The target was a SufE family protein from Salinimonas.

Target sequence: MLAGKTLSAPDSTNAIAHNEVAGCQSLVYLWASEASHKTACFQGWSDAKIIRGVLAVLLEKANALTYEQVLTFDFALYLDQIGLSRHLSQSRADGITQVISRLKTLAFTLQ

Starting binder sequence: FSREFKELADRVLDGESHRAAREVAEKASGDLSPEEIRGFFIGFMYFLVFMAEEEGEDAVVEFLRSTFSEEVARVLIRDFRKIMRELQ

All structures and effects described here were computed, and none was measured in an experiment.

## Step 1: Gly43Asp and Ser66Asn

With Gly43Asp and Ser66Asn in the starting binder, predicted affinity fell sharply. Gly43, in helix 3, had lain just within reach of the target's Ala56, Val57 and Glu60, while Ser66 in helix 4 had grazed target Arg86. The variant could not be placed on the target with confidence. A carboxylate forced into a tight space beside Glu60 was a plausible cause, although the two edits were not separated.

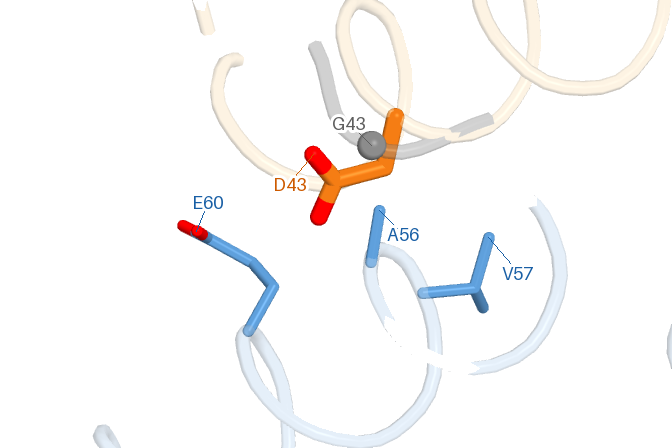
Gly43Asp, with the old residue in gray, the new one in orange and the target's Ala56, Val57 and Glu60 in blue. Only one of the repeated predictions is pictured each time, with dashes for its possible hydrogen bonds; some don't hold up in repeat predictions, and the text doesn't count them.

## Step 2: Phe47His and Thr67Gln

Phe47His and Thr67Gln together brought a large fall in predicted affinity. Phe47 in helix 3 had covered a nonpolar patch formed by the target's Ile50, Gly53, Val54 and Leu84, and Thr67 in helix 4 had hydrogen-bonded to target Arg86. No reliable binding mode remained. Histidine may have fitted the patch poorly, or the longer glutamine may have disturbed the bond to the arginine.

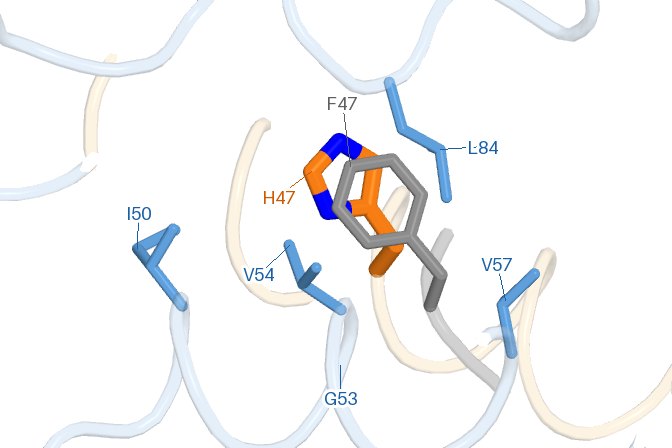
Phe47His beside the target's Ile50, Gly53, Val54 and Leu84.

## Step 3: Glu55His

The single edit Glu55His lowered predicted affinity. The glutamate, in helix 3, had only brushed the target's His87, and the histidine made no lasting contact. So small a change in contacts explained little, though the negative charge may have been useful near the target's basic side chains.

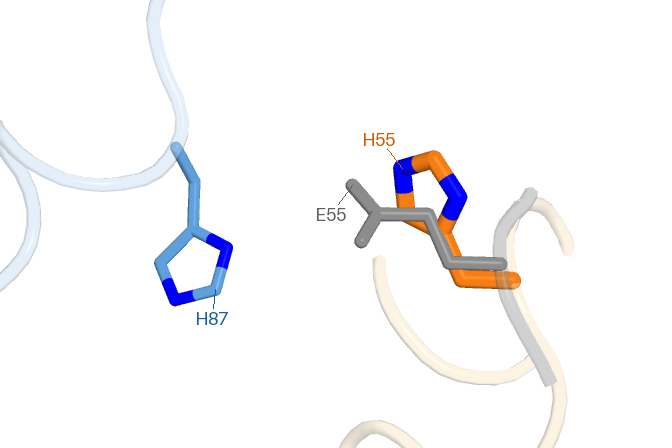
Glu55His with the target's His87.

## Step 4: Ala28Pro and Glu55His

When Ala28Pro was combined with Glu55His, predicted affinity fell steeply. Ala28 in helix 2 had rested against the target's Tyr78 and Gln81, but this variant had no dependable position on the target. Since Glu55His alone had cost less, the proline probably added the further damage. Proline lacks the amide hydrogen needed for helical hydrogen bonding and could have distorted this part of helix 2.

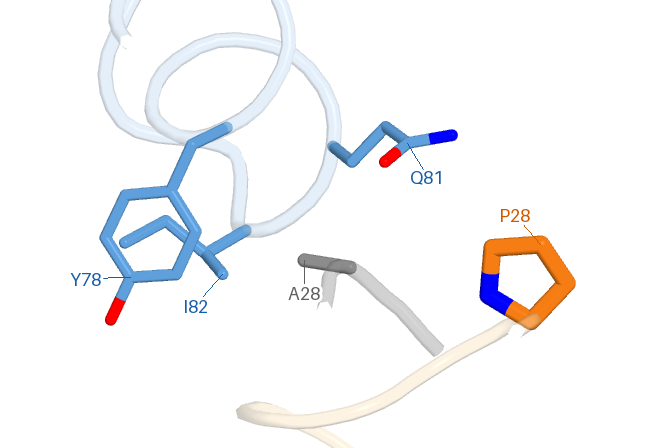
Ala28Pro, laid onto the earlier design's pose, near the target's Tyr78, Gln81 and Ile82.

## Step 5: Lys27Gln and Leu32Trp

After Lys27Gln and Leu32Trp, predicted affinity fell. Position 27 in helix 2 kept its marginal contact with the target's Gln81. In the following loop, Leu32 had scarcely reached target Lys61, whereas tryptophan lay against both Lys61 and Tyr78. The contacts therefore did not account for the loss, and covering more of the target was no guarantee of a better design.

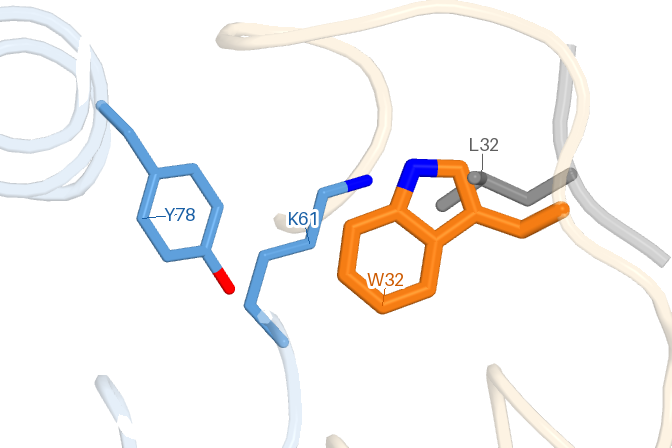
Leu32Trp with the target's Lys61 and Tyr78.

## Step 6: Tyr46Trp and Phe63Leu

The pairing of Tyr46Trp with Phe63Leu sent predicted affinity far down. Tyr46 in helix 3 had nestled among the target's Ala3, Leu7 and Ala56, and Phe63 in helix 4 had leaned on target Gly83 and His87. The modelled complex became too uncertain to interpret. The broader indole may have been hard to accommodate at position 46, but the loss of the ring at 63 could also have contributed.

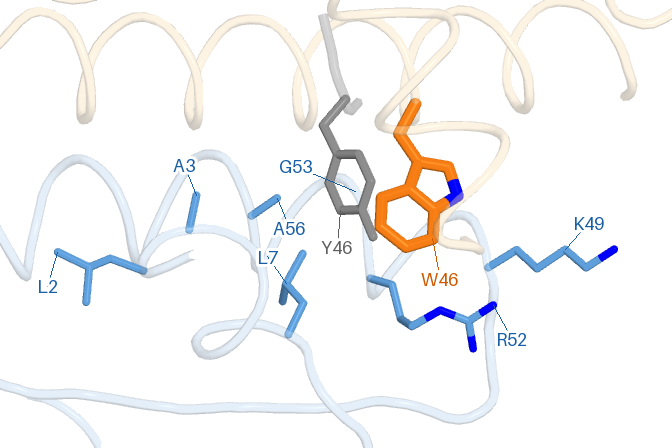
Tyr46Trp among target residues including Ala3, Leu7, Arg52 and Ala56.

## Step 7: Phe50Leu

Phe50Leu, made alone, raised predicted affinity greatly. The phenylalanine in helix 3 had contacted the target's Lys49, Arg52 and Gly53; leucine kept the first two and released Gly53. Nearby, the binder's Tyr46 gained contact with target Thr6 and a hydrogen bond to the backbone of target Leu7, and the binder's Glu53 settled against Lys49. The ring had perhaps been too bulky, and the smaller hydrophobic side chain may have let helix 3 seat better. This variant replaced the starting binder as the current lead.

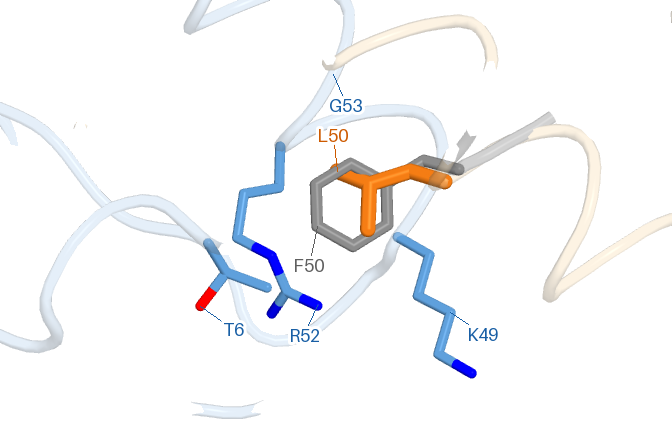
Phe50Leu with the target's Thr6, Lys49, Arg52 and Gly53.

## Step 8: Phe5Tyr and Phe47Asn

Introducing Phe5Tyr and Phe47Asn into the current lead caused a sharp fall in predicted affinity. Phe5 in helix 1 had merely skimmed the target's Lys5, whereas Phe47 had spanned target Gly53, Val54, Leu84 and His87. No trustworthy arrangement of the complex emerged. Position 47 was the likelier source of trouble, because a short, polar asparagine would leave much of that surface uncovered.

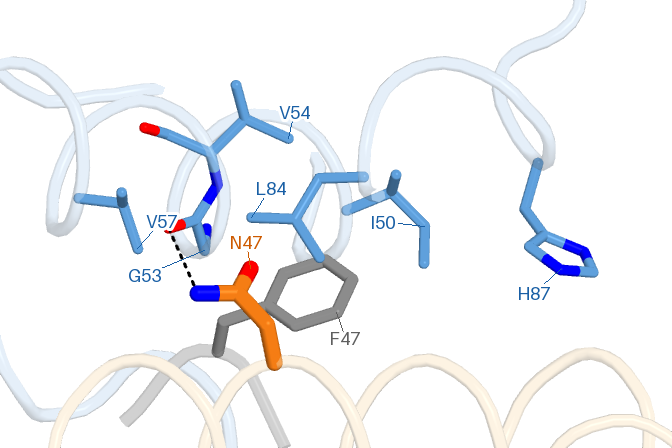
Phe47Asn facing the target's Gly53, Val54, Leu84 and His87.

## Step 9: Ser2Glu and Phe63Asn

Ser2Glu and Phe63Asn reduced predicted affinity. Near the binder's N-terminus, Ser2 had grazed the target's Lys5 and Thr6; glutamate instead lay against target Gly4 and Leu7 and hydrogen-bonded to the Leu7 backbone. The binder's Tyr46 lost its own bond to that backbone, along with its Thr6 contact. Asn63 stayed against target His87 and hydrogen-bonded to it, but gave up Gly83. The new polar interactions may not have repaid the cost of taking those groups out of water.

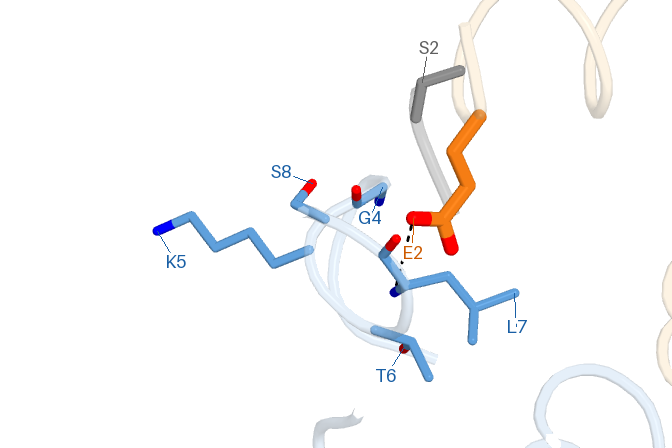
Ser2Glu beside the target segment from Gly4 to Ser8.

## Step 10: Glu4Asp and Phe63Val

Glu4Asp with Phe63Val left predicted affinity about the same, and neither edit was retained. Position 4 in helix 1 had no stable target contact in either form. Val63 held on to the target's His87 but not Gly83. Elsewhere in the binder, Thr67 gained a hydrogen bond to His87, Met51 lost contact with it, and Tyr46 let go of target Thr6 and the Leu7 backbone. An aromatic ring thus appeared dispensable at position 63.

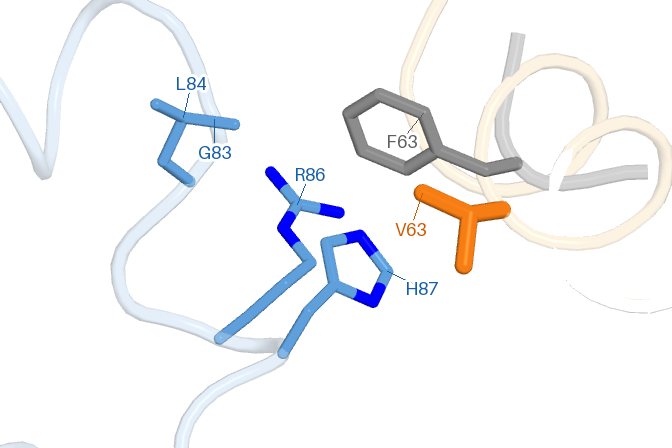
Phe63Val with the target's Gly83, Leu84, Arg86 and His87.

## Step 11: Gly39Tyr

On its own, Gly39Tyr produced a large drop in predicted affinity. Gly39 in helix 3 had hardly met the target's Glu60; tyrosine pressed against it, and the binder's Tyr46 lost its hydrogen bond to the backbone of target Leu7. That bond had also disappeared in step 10 without a net penalty, so the likelier explanation was crowding by a large ring where there had been no side chain.

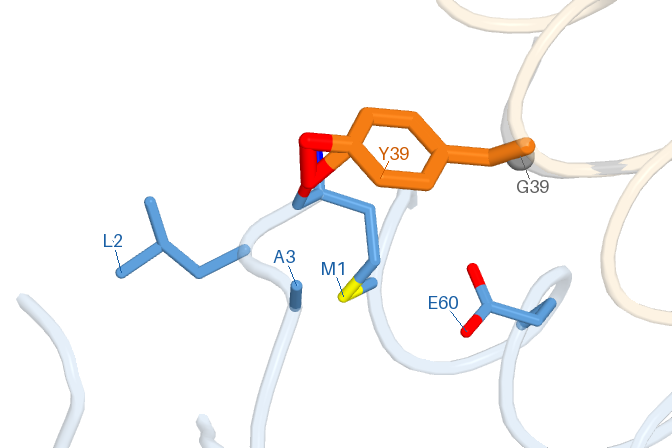
Gly39Tyr near the target's Met1, Leu2, Ala3 and Glu60.

## Step 12: Ala28Gly and Phe68Tyr

With Ala28Gly and Phe68Tyr, predicted affinity rose. Ala28 had sat against the target's Tyr78, while glycine made only light contact with target Phe73, Tyr78, Gln81 and Ile82. In the loop after helix 4, position 68 exchanged nonpolar contact with Ile82 for a hydrogen bond to its backbone. The binder's Tyr46 again lost target Thr6 and the bond to Leu7. The tyrosine hydroxyl may have supplied a useful anchor, though the gain could not be assigned to either edit. Both passed into the current lead.

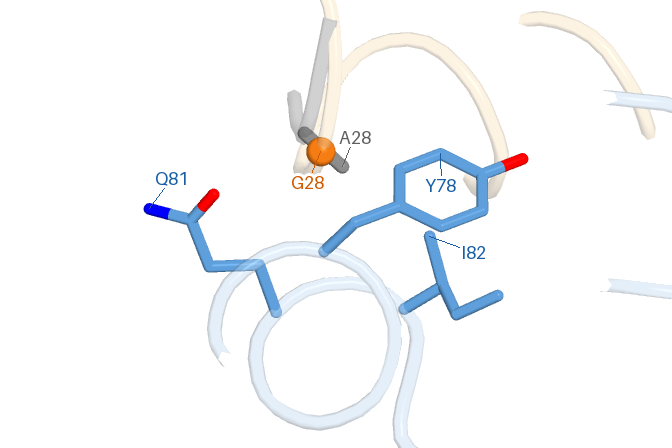
Ala28Gly with the target's Tyr78, Gln81 and Ile82.

## Step 13: Phe1Met and Gly43Ala

Phe1Met and Gly43Ala together raised predicted affinity. At the binder's N-terminus, methionine touched the target's Ala56 more lightly than phenylalanine had. Ala43 turned the glycine's glancing contacts with target Ala56, Val57 and Glu60 into close packing, and the binder's Tyr46 gained target Arg52. A methyl group could have filled a shallow gap and steadied helix 3 without the bulk or charge of the aspartate in step 1, although its effect was not isolated. The current lead took on both edits.

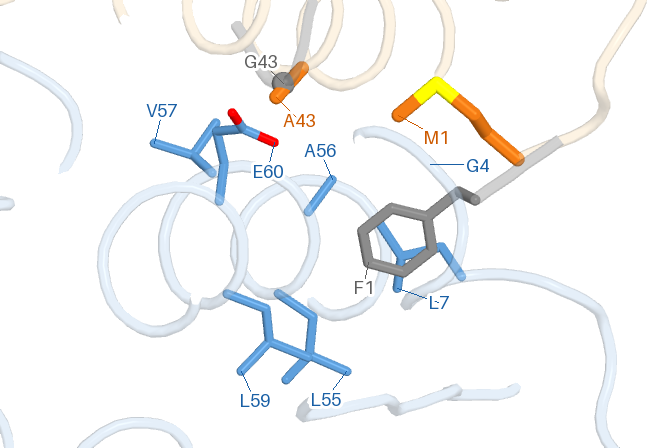
Phe1Met and Gly43Ala with target residues including Leu7, Ala56, Val57 and Glu60.

## Step 14: Met1Trp and Met51Arg

Following Met1Trp and Met51Arg, predicted affinity fell. Despite its size, Trp1 only brushed the target's Leu7, Ala56 and Glu60. Met51 in helix 3 had bridged target Ile50 and His87, and arginine kept just Ile50. The binder's Glu55 lost a hydrogen bond to His87 and its Tyr46 lost target Arg52, though Tyr68 gained packing against target Ile82. A positive charge may have been unwelcome beside the nonpolar Ile50, but a cost from the tryptophan could not be excluded.

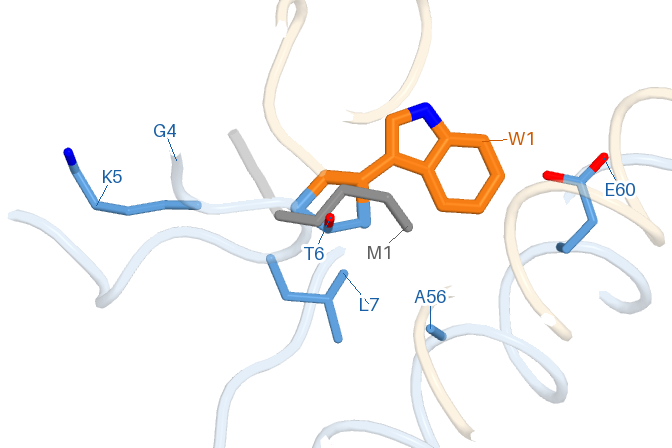
Met1Trp near target residues including Leu7, Ala56 and Glu60.

## Step 15: Phe44Tyr

Phe44Tyr made no appreciable difference to predicted affinity. Either ring at this helix 3 position lay against the target's Leu84, and in the variant the binder's Tyr68 added contact with target Ile82. The shared ring seemed to do the work, with the hydroxyl tolerated but finding no partner on the target. The current lead kept phenylalanine.

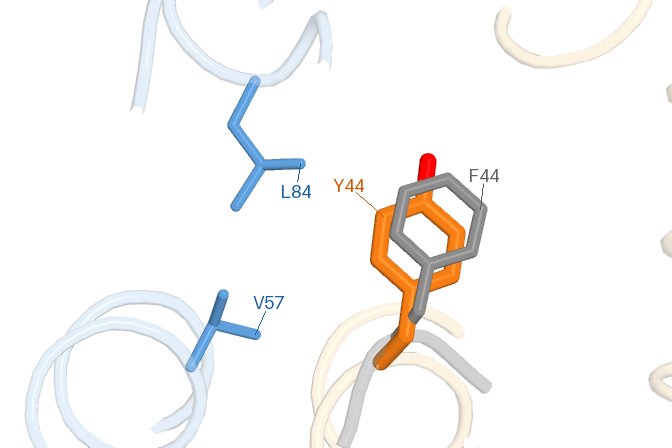
Phe44Tyr with the target's Val57 and Leu84.

## Step 16: Glu35Leu and Phe47Gln

When Glu35Leu and Phe47Gln were made together, predicted affinity held level, and the edits were set aside. Position 35 in helix 3 stayed out of steady contact. Gln47 still met the target's Gly53 and Leu84, though not Val54, while the binder's Phe63 picked up Leu84 and its Tyr68 drew against target Ile82. Polarity alone therefore could not explain steps 2 and 8. Glutamine may have had the reach and flexibility to fit where histidine and asparagine did not, but the accompanying edits and the current lead also differed.

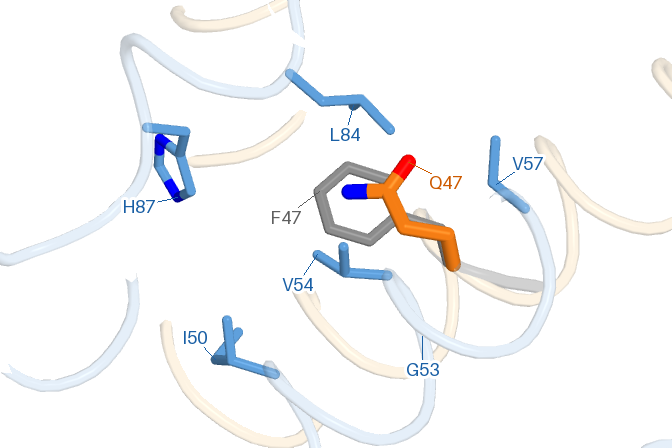
Phe47Gln facing the target's Gly53, Val54, Leu84 and His87.

## Step 17: Met1Phe and Leu50Phe

Met1Phe and Leu50Phe restored two starting residues, and predicted affinity fell. Position 1 traded a faint contact with the target's Ala56 for equally faint ones with Gly4 and Lys5. Phe50 again reached target Gly53 as well as Lys49 and Arg52. The binder's Phe47 gained target Ile50 and its Glu54 formed a salt bridge with target Arg92, yet these additions did not prevent the loss. The result agreed with the preference for leucine in step 7, although position 1 may have played a part.

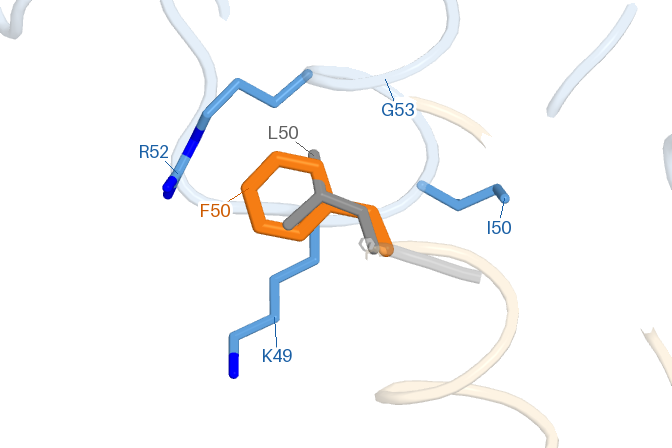
Leu50Phe with the target's Lys49, Ile50, Arg52 and Gly53.

## Step 18: Ala25Leu and Ser66Glu

The combination of Ala25Leu and Ser66Glu left predicted affinity essentially unchanged. In helix 2, Ala25 had skimmed the target's Tyr78 and Ile82, whereas leucine made firm contact with Tyr78; the binder's Phe40 also gained target Val57. Position 66 hydrogen-bonded to target Arg86 through its own backbone both before and after, which may explain why a new side chain was tolerated. Neither edit was carried forward.

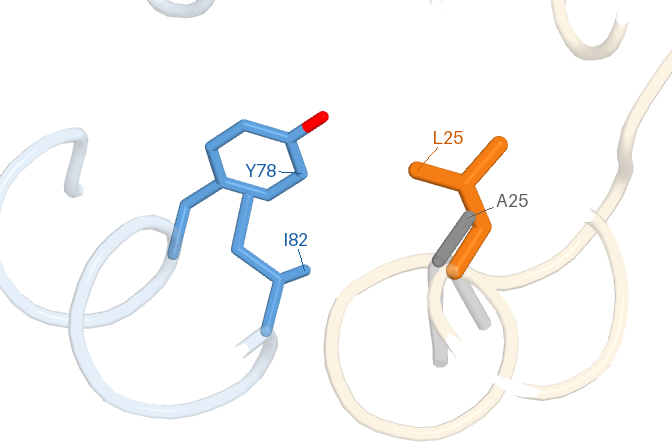
Ala25Leu with the target's Tyr78 and Ile82.

## Step 19: Met51Phe

With Met51Phe, predicted affinity stayed about where it was, and the current lead was kept. Phenylalanine preserved contact with the target's Ile50 but not His87, and the binder's Glu55 lost its hydrogen bond to His87. The same losses had accompanied arginine in step 14, suggesting that a nonpolar partner for Ile50 mattered more than these contacts with the histidine.

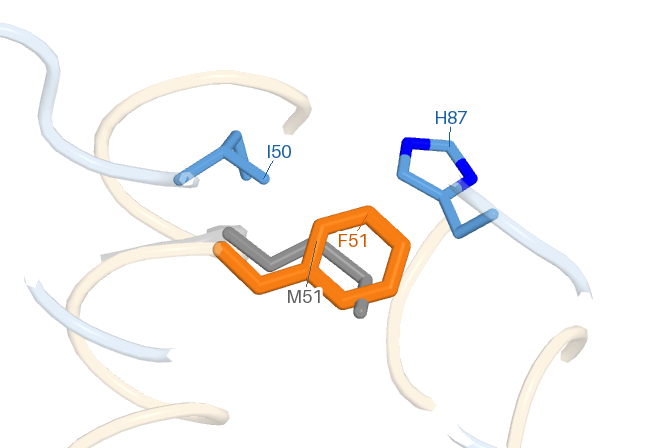
Met51Phe with the target's Ile50 and His87.

## What the predictions favored

The best design overall came from step 13. It carried Phe1Met, Ala28Gly, Gly43Ala, Phe50Leu and Phe68Tyr, had a confidently modelled interface, and stood far above the starting binder in predicted affinity.

Final binder sequence: MSREFKELADRVLDGESHRAAREVAEKGSGDLSPEEIRGFFIAFMYFLVLMAEEEGEDAVVEFLRSTYSEEVARVLIRDFRKIMRELQ

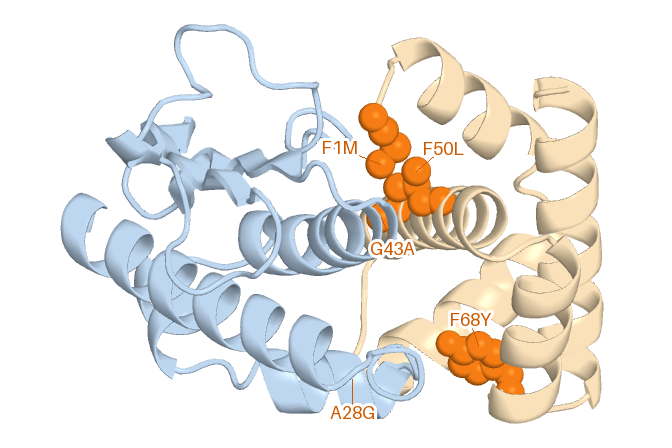
The final complex, with the target in pale blue, the binder in pale orange and side chains that differ from the start as orange spheres.

The predictions favored a binder whose helix 3 met the target with nonpolar side chains of well-matched size. The clearest preference was for leucine over phenylalanine at binder position 50, against the target's Lys49 and Arg52. Alanine appeared to suit position 43, opposite target Ala56, Val57 and Glu60. The binder's Tyr46 covered target Leu7, Arg52 and Ala56, while target Leu84 accepted phenylalanine or tyrosine at 44 and phenylalanine or, in one paired variant, glutamine at 47. Methionine or phenylalanine served at 51, beside target Ile50.

Around this core, the favored design offered acids to the target's basic residues, with binder Glu53 paired to Lys49 and binder Glu55 to Arg92. Its Ser29 hydrogen-bonded to target Lys61, and its Ser66 backbone and Thr67 to target Arg86. Target Ile82 was held by the binder's Val24 and Phe40 and by a hydrogen bond from Tyr68 to its backbone, and either phenylalanine or valine at binder position 63 could meet target His87.

The predictions argued most directly against a large ring at binder positions 39 and 50 and against histidine in place of Glu55. On the less certain evidence of paired edits, they also disfavored proline at 28, aspartate at 43, tryptophan at 46, histidine or asparagine at 47, and arginine at 51.